# Side-chain swaps in a minibinder for ribosomal protein uL23

The starting design was a 94-residue, four-helix minibinder modelled against large ribosomal subunit protein uL23 from Syntrophus aciditrophicus.

Target sequence: MTELHQIVKRMLVTEKSTLEKDEKNKYYFEVDRRANKIEIRKAVERLLKVTVDDVHVINIKGKKKRTGRIIGKRRDWKKAVVTLAQGNTIDIYHGV

Starting binder sequence: SYAALALRMMELMMEDDDDEWDEFVRANRELLEQILESEDPEFLDRLLDEMLDDLEERIIFADSQEDYYRIQREVYEKYRRRYRRWLEERRRRQ

Structure prediction before any mutation:
């Protein structure tokens, strides 16, 4: 069974993303590489109890990383850019 | 020159084409090994780590696949300039 947390893995949060969230109502998530926009929308709406206006996906290639003389490769991942409908927000800081 | 090869390596680390990376490494393996054994491998190693860390922080704010590709290019250009500056300073000290 695919759980909603299997689709939406985590919210991507930085100090800068918090400021842009307030201005643009956009939220960023790491999602399952196999998830499509429809699955992501449903998962976000159900997990966070919000209405989603739009979803964009970005495929991010794992970058080569040097460890001494050996170059490893980080894993590939998928990012979702989720725009919430007006009047919807996600509380990033529960309880302060 | 070694500098040009190191710069190409940095560029390919930022791009999403694994086949081009593999061909580059195969075609230039001996020269790349000489670069890694050069006079200050610690600086290049730290610079590459900083470049990748900077990229990872910036891609959080990408809004599209095109933004992601643009950010890769901007990060490459930033760290290319730092590498060139370090090479100029090292040359003057010799």
């Amino acid at each position: 069974m695919t759980e909603l947390h299997q689709i939406v893995k985590r919210m991507l949060v930085t100090e800068k993303s918090t400021l842009e969230k307030d201005e643009k109502n956009k939220y960023y998530f790491e999602v399952d590489r196999r998830a499509n926009k429809i699955e992501i929308r449903k998962a976000v709406e159900r997990l966070l109890k919000v209405t989603v206006d739009d979803v964009h996906v970005i495929n991010i290639k794992g970058k080569k990383k040097r460890t001494g003389r050996i170059i490893g490769k980080r894993r590939d991942w998928k990012k979702a850019v989720v725009t919430l409908a007006q009047g919807n927000t996600i509380d990033i800081y529960h309880g302060v | 020159s070694y500098a040009a090869l190191a710069l190409r390596m940095m560029e390919l680390m930022m791009e999403d084409d694994d086949d081009e990376w593999d061909e580059f490494v195969r075609a230039n393996r001996e020269l790349l090994e000489q670069i890694l054994e050069s006079e200050d491998p610690e600086f290049l190693d730290r610079l590459l780590d900083e470049m990748l860390d900077d990229l990872e922080e910036r891609i959080i704010f990408a809004d599209s696949q095109e933004d992601y590709y643009r950010i890769q290019r901007e990060v490459y250009e930033k760290y290319r300039r730092r590498y060139r500056r370090w090479l100029e300073e090292r040359r003057r000290r010799q």

The binder lay along a basic stretch of the target running from Lys61 to Arg74, meeting it with Asp16 and Asp18 in the first loop, Glu37 in the second, and Asp45 and Glu56 on helix 3. At the end of helix 3 and just beyond, the backbone of binder Ile59, Ile60 and Ala62 hydrogen-bonded to target Lys79. Helix 4 placed Gln65 and Tyr68 against target Ile58 and its neighbours.

All structures and binding effects described here were computed, not measured. Each step was made on the template, the best design up to that point, and its swaps were kept only if they improved on it.

## Step 1: Trp21→Phe + Leu55→Phe + Phe61→Met

For this binder, these swaps were predicted to help binding, and they entered the template. Phe21 on helix 2 kept the tryptophan's contacts with target Lys64 and Ile71, and Phe55 on helix 3 lay against target Lys63 as the leucine had. Binder residue 61 moved from target Lys16, Ser17 and Glu20 to Tyr28. Flexible methionine may have suited that site better than a rigid ring, though no swap was tested alone.

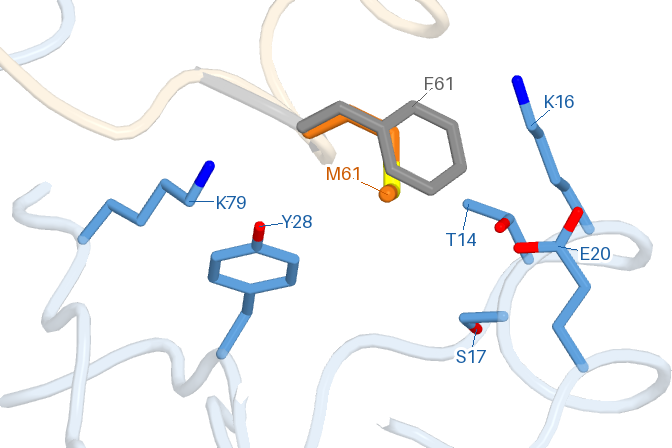
Phe61→Met near target Lys16, Ser17, Glu20 and Tyr28, with the old side chain in gray, the new one in orange and target residues in blue. Throughout, dashed lines are the polar contacts of just the one model drawn; the text counts only contacts that most of the models share.

## Step 2: Met10→Phe + Met61→Tyr + Gln65→Glu

With these swaps in place, the binder appeared in the models to underperform the template. Tyr61 still reached target Tyr28 and added a hydrogen bond to Thr14. On helix 4, however, Glu65 lost the hydrogen bond to the backbone of target Asn59, perhaps because a carboxylate cannot donate one as an amide can. Binder residue 10 had no lasting contact in either form.

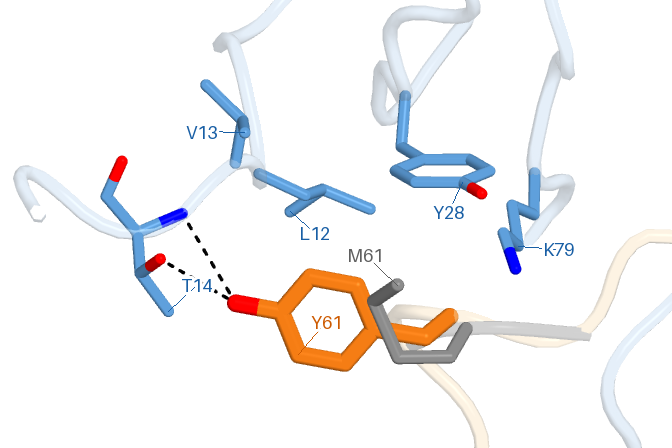
Met61→Tyr beside target Thr14 and Tyr28.

## Step 3: Pro41→Gln + Leu48→Phe + Leu52→Ile

This variant looked like a better binder in the predictions and became the template. All the swaps lay on helix 3. Gln41 grazed target Arg66, Phe48 gave up the leucine's contact with target Lys65, and Ile52 kept target Lys63 and Lys65 but left Arg74. These contacts hardly explained the gain. Salt bridges that appeared elsewhere, from binder Asp45 to target Arg66 and binder Asp18 to target Lys64, may have contributed.

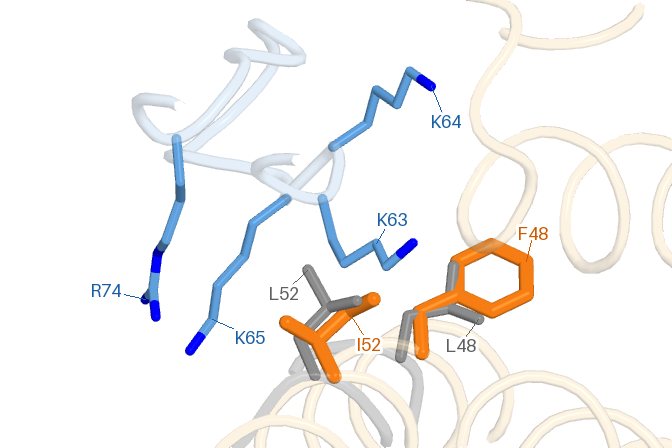
Leu52→Ile and Leu48→Phe near target Lys63, Lys65 and Arg74.

## Step 4: Asp18→Asn + Ile59→Phe + Ile60→Val

Together, these swaps were predicted to hinder binding severely. Binder Asp18 had formed salt bridges with target Lys61, Lys64 and Lys73, whereas neutral Asn18 only rested against the latter two. Phe59 added contact with target Trp77, and Val60 stayed on target Thr14. Losing a negative charge among lysines was a plausible cost, although the helix 3 swaps may also have mattered.

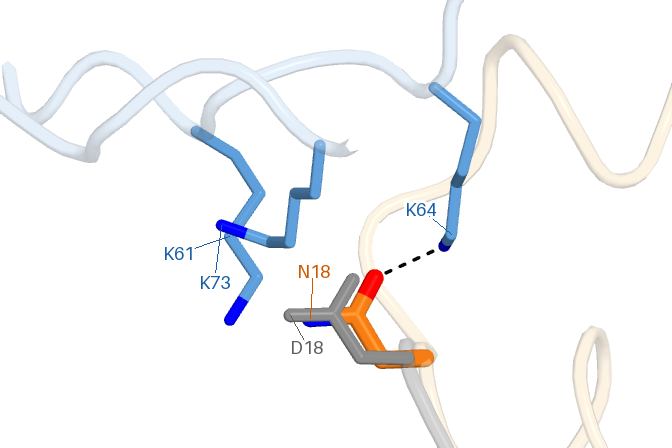
Asp18→Asn among target Lys61, Lys64 and Lys73.

## Step 5: Met14→Ile + Gln41→Trp + Ile60→Tyr

Carrying these swaps, the binder was predicted to fall short of the template. Ile14, at the end of helix 1, kept the backbone hydrogen bond to target Lys63. Trp41 settled against target Arg66, and Tyr60 reached past target Thr14 to Leu12. The larger rings may have disturbed their neighbours, since binder Ile52 lost target Lys65 and binder Met61 lost target Glu20.

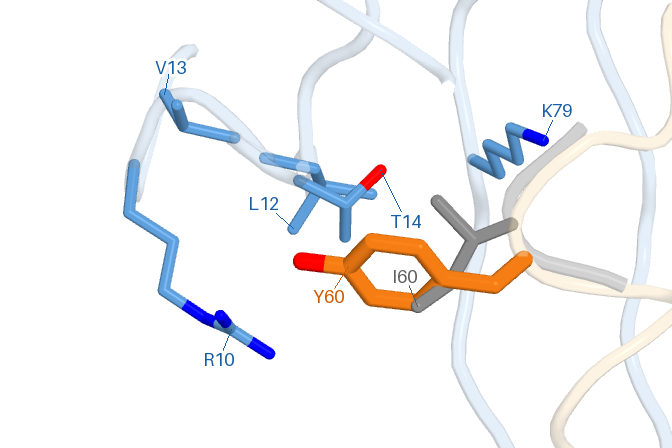
Ile60→Tyr beside target Leu12, Thr14 and Lys79.

## Step 6: Met14→Glu + Asp16→Gln + Gln65→Leu

This variant looked like a far worse binder in the models. Glu14 lost the backbone hydrogen bond to target Lys63, and Gln16 gave up the salt bridge to the same lysine, while bonding to target Lys61 through its backbone. Leu65 could not keep the hydrogen bond to target Asn59. The new acid at binder position 14 apparently did not replace the one removed from 16.

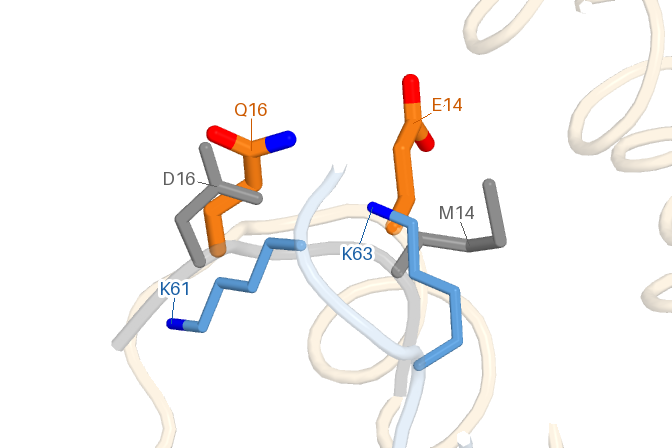
Asp16→Gln and Met14→Glu beside target Lys61 and Lys63.

## Step 7: Asp16→Gln + Ile52→Val + Gln65→Met

For this binder, the combination was computed to hinder binding. Gln16 again lacked the salt bridge to target Lys63, and Met65 lay on target Ile58 without bonding to Asn59. Val52 kept the isoleucine's partners and added target Arg74. As in step 6, binder Asp18, Asp45 and Asp53 also lost salt bridges, suggesting that new nonpolar contacts did not offset the polar losses.

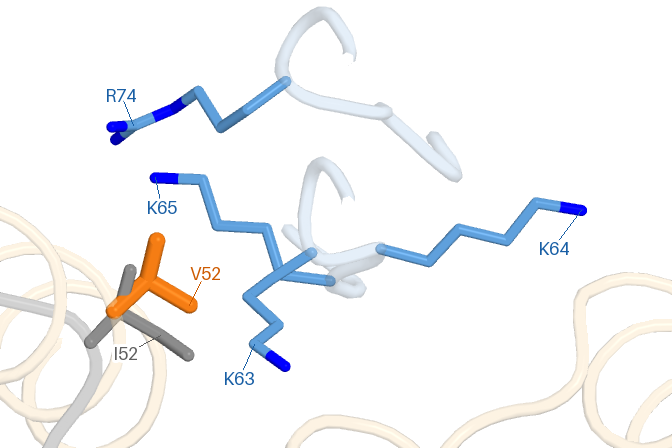
Ile52→Val near target Lys63, Lys65 and Arg74.

## Step 8: Leu47→Phe + Phe55→Leu + Met61→Tyr

With these swaps, predicted binding fell far below the template's. Binder Met61 had by now spanned target Lys16, Ser17, Glu20 and Tyr28. Tyr61 hydrogen-bonded to target Thr14 and the Lys16 backbone but left Glu20 and Tyr28. Leu55 still touched target Lys63, and binder residue 47 stayed off the interface. Both tyrosine variants had fared poorly despite new hydrogen bonds, hinting that fit mattered more here.

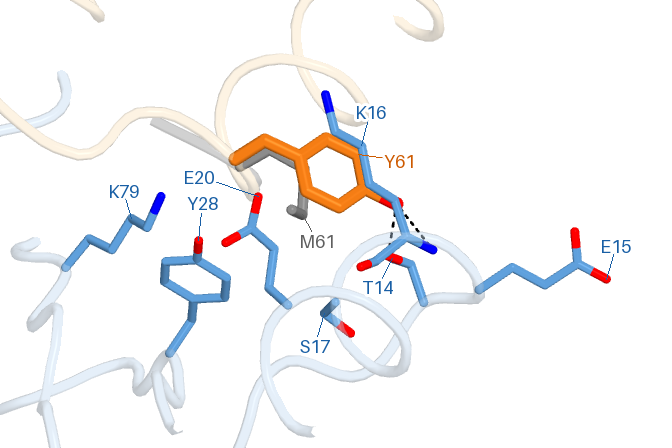
Met61→Tyr among target Thr14, Lys16, Ser17, Glu20 and Tyr28.

## Step 9: Met9→Val + Glu20→Asn + Leu32→Glu

This variant looked like a better binder in the models and became the template. Leu32 on helix 2 had made no stable contact, but Glu32 formed a salt bridge with target Arg66 and lay against Gly68 and Arg69. Asn20 in the first loop gained a hydrogen bond to target Lys64, while Val9 only brushed target Arg66.

The pose also shifted. The backbone of binder Leu12 and Met13 bonded to target Lys64, and binder Asp18 let go of target Lys64 and Lys73. An acid beside the arginines made chemical sense, but the credit belonged to the whole set.

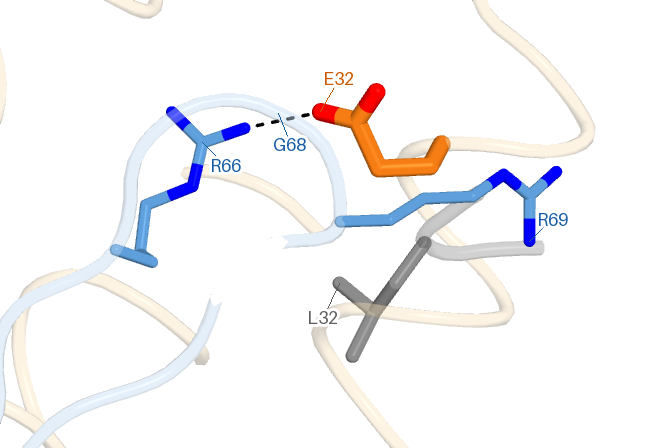
Leu32→Glu beside target Arg66, Gly68 and Arg69, with the old binder laid onto the new pose.

## Step 10: Leu12→Val + Ile59→Arg + Gln65→Leu

These swaps were expected to hinder binding greatly. Val12 kept its backbone hydrogen bond to target Lys64. Arg59 retained the isoleucine's contacts and reached target Trp77, but brought positive charge to an already basic surface. Leu65 again dropped the bond to target Asn59. Either of the last two changes could have contributed.

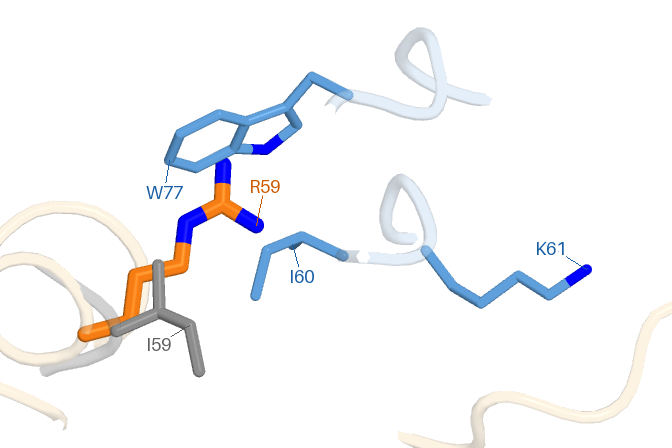
Ile59→Arg near target Ile60, Lys61 and Trp77.

## Step 11: Val9→Gly + Ile59→Val + Tyr68→Trp

With this set in place, the modelled binder underperformed the template by a wide margin. Trp68 on helix 4 covered target Ile60, Lys61 and Lys63 but lost the tyrosine's hydrogen bond to Lys63. Val59 kept the isoleucine's contacts. Gly9 may have loosened helix 1, as glycine often does, since binder Met13 lost its backbone pairing with target Lys64.

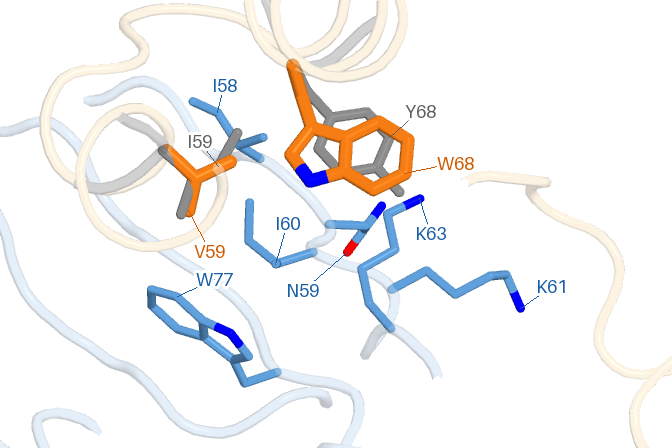
Tyr68→Trp and Ile59→Val near target Ile60, Lys61 and Lys63.

## Step 12: Glu56→Pro + Ile60→Val + Ala62→Gly

This variant looked like a much worse binder in the predictions. Pro56 gave up the salt bridge to target Arg74, although binder Asp53 picked one up. Val60 and Gly62 kept their backbone bonds to target Lys79. The contacts changed little for so large a loss, so proline may have strained helix 3, or glycine may have slackened the following loop.

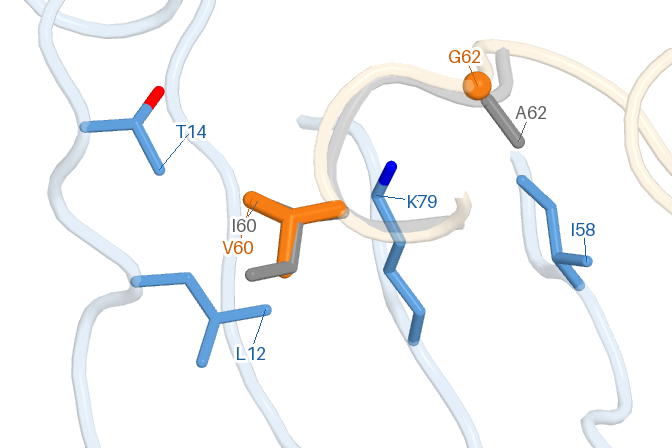
Ile60→Val and Ala62→Gly near target Thr14 and Lys79.

## Step 13: Asn20→Arg + Phe24→Met + Glu33→Gln

For this binder, these swaps were predicted to be roughly binding-neutral, and the template stood. Arg20 lost the hydrogen bond to target Lys64. On helix 2, Met24 kept target Ile71 but left Lys64 and Arg66, and Gln33 lost a faint contact with target Arg69. These contacts may have been dispensable, or offset by the restored salt bridge from binder Asp18 to target Lys73.

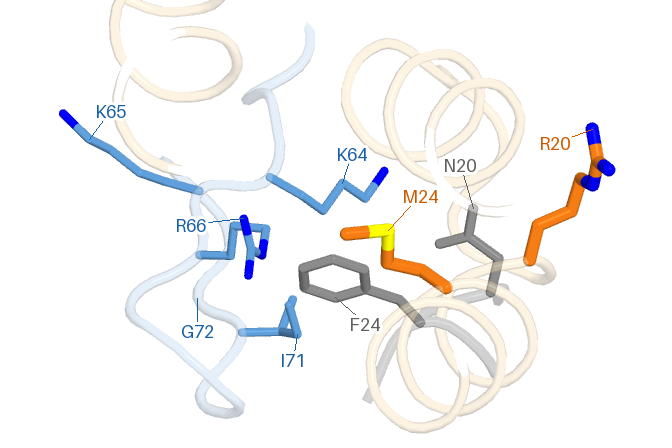
Phe24→Met and Asn20→Arg near target Lys64, Arg66 and Ile71.

## Step 14: Asn28→Ser + Glu32→Gln + Phe55→Tyr

With these swaps, the binder was expected to underperform the template. Asn28 on helix 2 had hydrogen-bonded to target Arg66 and the Gly68 backbone while touching Ile71, whereas the shorter Ser28 offered only a backbone bond to Arg66. Neutral Gln32 lost its salt bridge to that arginine. Tyr55 added a bond to the backbone of target Lys61, which apparently did not compensate.

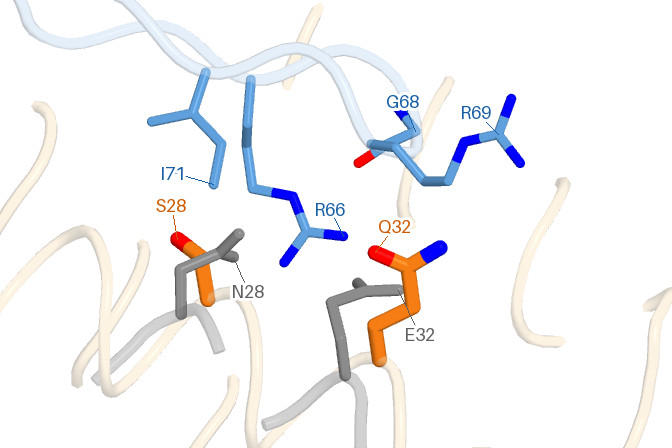
Asn28→Ser and Glu32→Gln around target Arg66, Gly68, Arg69 and Ile71.

## Step 15: Phe48→Asp + Ile52→Val + Phe55→Ala

This variant was modelled as a far worse binder. Phe48, which now rested on target Arg66, became an aspartate that formed a salt bridge with it. Val52 stayed on target Lys63, but Ala55 scarcely reached it, and binder Met14 and Asp16 lost their bonds to that lysine too. Stripping nonpolar bulk from helix 3 probably outweighed the new charge pair.

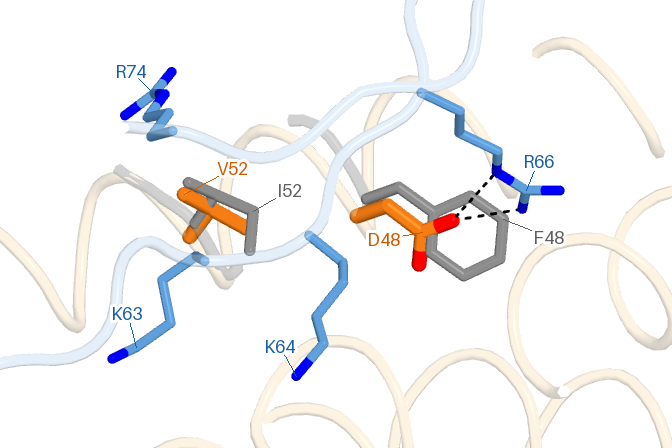
Ile52→Val and Phe48→Asp near target Lys63 and Arg66.

## Step 16: Met13→Asn + Met14→Glu + Glu56→Asp

These swaps were predicted to hinder binding sharply. Binder Met13 had lain along target Lys64, Lys65 and Arg66. Asn13 hydrogen-bonded to Lys63 and Lys64 but left Lys65 and Arg66. Glu14 again lost the backbone bond to target Lys63, while Asp56 preserved the salt bridge to target Arg74. The end of helix 1 seemed better served by its methionines.

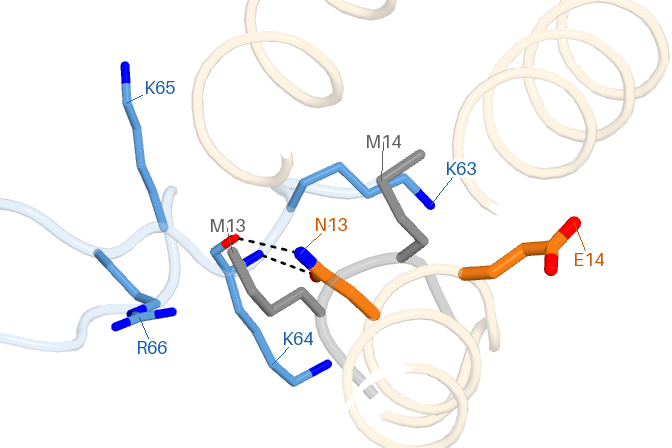
Met13→Asn and Met14→Glu along target Lys63, Lys64, Lys65 and Arg66.

## Step 17: Val9→Leu + Glu32→Leu + Met61→Phe

With this trio, the binder appeared to trail the template in predicted binding. Leu32 lost target Arg66, Gly68 and Arg69, and Leu9 made no lasting contact. Phe61 touched target Lys16 and Ser17 but not Glu20 or Tyr28. The backbone bonds from binder Leu12 and Met13 to target Lys64 also vanished, suggesting that Glu32 or Val9 had supported the pose reached in step 9.

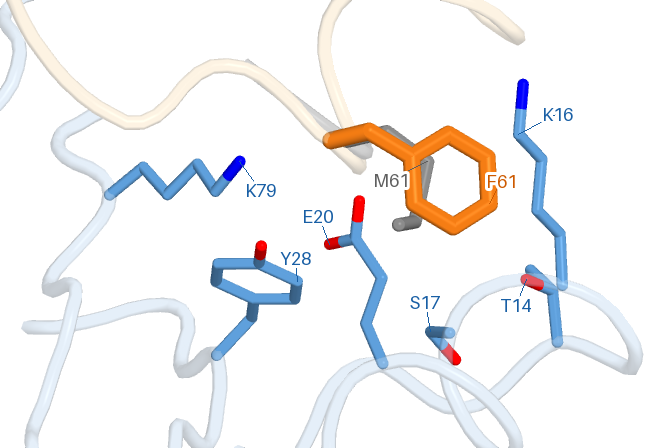
Met61→Phe among target Lys16, Ser17, Glu20 and Tyr28.

## Step 18: Asp17→Glu + Ile59→Val + Tyr68→Trp

This variant looked like a worse binder in the models. Glu17 in the first loop gained a backbone bond to target Lys64, but Val59 lost touch with target Ile60, and Trp68 again lacked the hydrogen bond to target Lys63. The drop was milder than in step 11, which shared the last two swaps, so either Gly9 had added harm there or Glu17 softened it here.

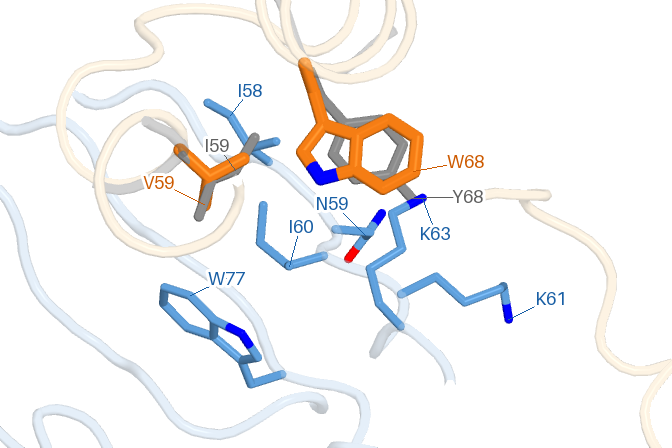
Tyr68→Trp and Ile59→Val beside target Ile60 and Lys63.

## Step 19: Phe24→Trp + Gln41→Glu + Phe55→Leu

For this binder, these swaps were computed to hinder binding. Trp24 added target Lys65 to the phenylalanine's contacts, but binder Met13 came away from target Lys64 and Arg66, possibly crowded by the larger ring. Glu41 lost faint contacts with target Arg66 and Gly68. Leu55 stayed on target Lys63, though with less surface than phenylalanine.

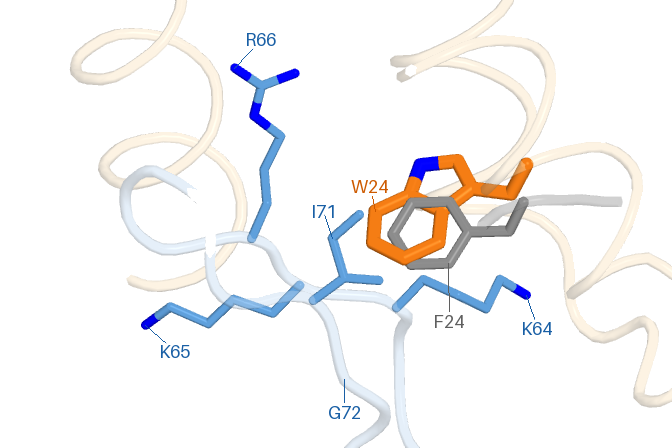
Phe24→Trp near target Lys64, Lys65, Arg66 and Ile71.

## The resulting design

The best design was the template from step 9, carrying the swaps of steps 1, 3 and 9. It was predicted to bind far better than the starting design, with a confidently modelled interface.

Final binder sequence: SYAALALRVMELMMEDDDDNFDEFVRANRELEEQILESEDQEFLDRLFDEMIDDFEERIIMADSQEDYYRIQREVYEKYRRRYRRWLEERRRRQ

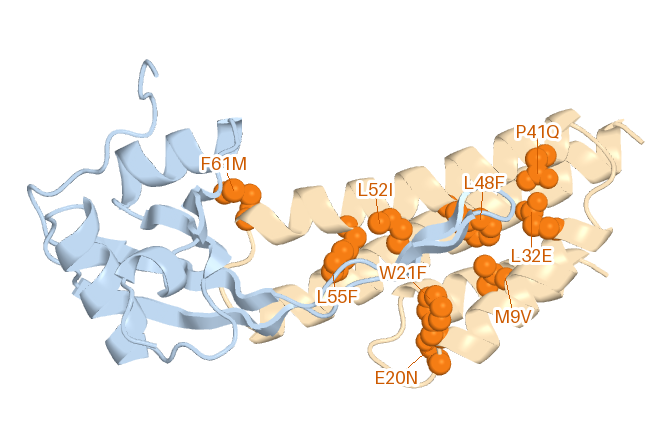
The whole final complex, with the target in pale blue, the binder in pale orange and side chains that differ from the start as orange spheres.

## What the target wanted from a binder

The predictions favored acids placed to meet the target's basic stretch: binder Asp16 at Lys63, Asp18 at Lys61, Glu32 and Asp45 at Arg66, Asp49 and Asp53 at Lys65, and Glu56 at Arg74. They also favored nonpolar side chains against the long stems of those lysines and arginines, supplied by binder Met13, Met14, Phe21, Phe48, Ile52 and Phe55.

Near the backbone bonds to target Lys79, the favored binder residues were isoleucine at 59 and 60 and flexible methionine at 61. Binder Asn28, Gln65 and Tyr68 provided hydrogen bonds to target Arg66, Asn59 and Lys63, respectively, and every variant that replaced one of them fared worse.

The models argued against neutralizing binder positions 16, 18 or 32, trading the nonpolar cover for small or polar residues, putting rings at 59 to 61, and introducing glycine or proline in or next to the helices. Since swaps always came in groups, these preferences remained inferences, firmest where several variants agreed.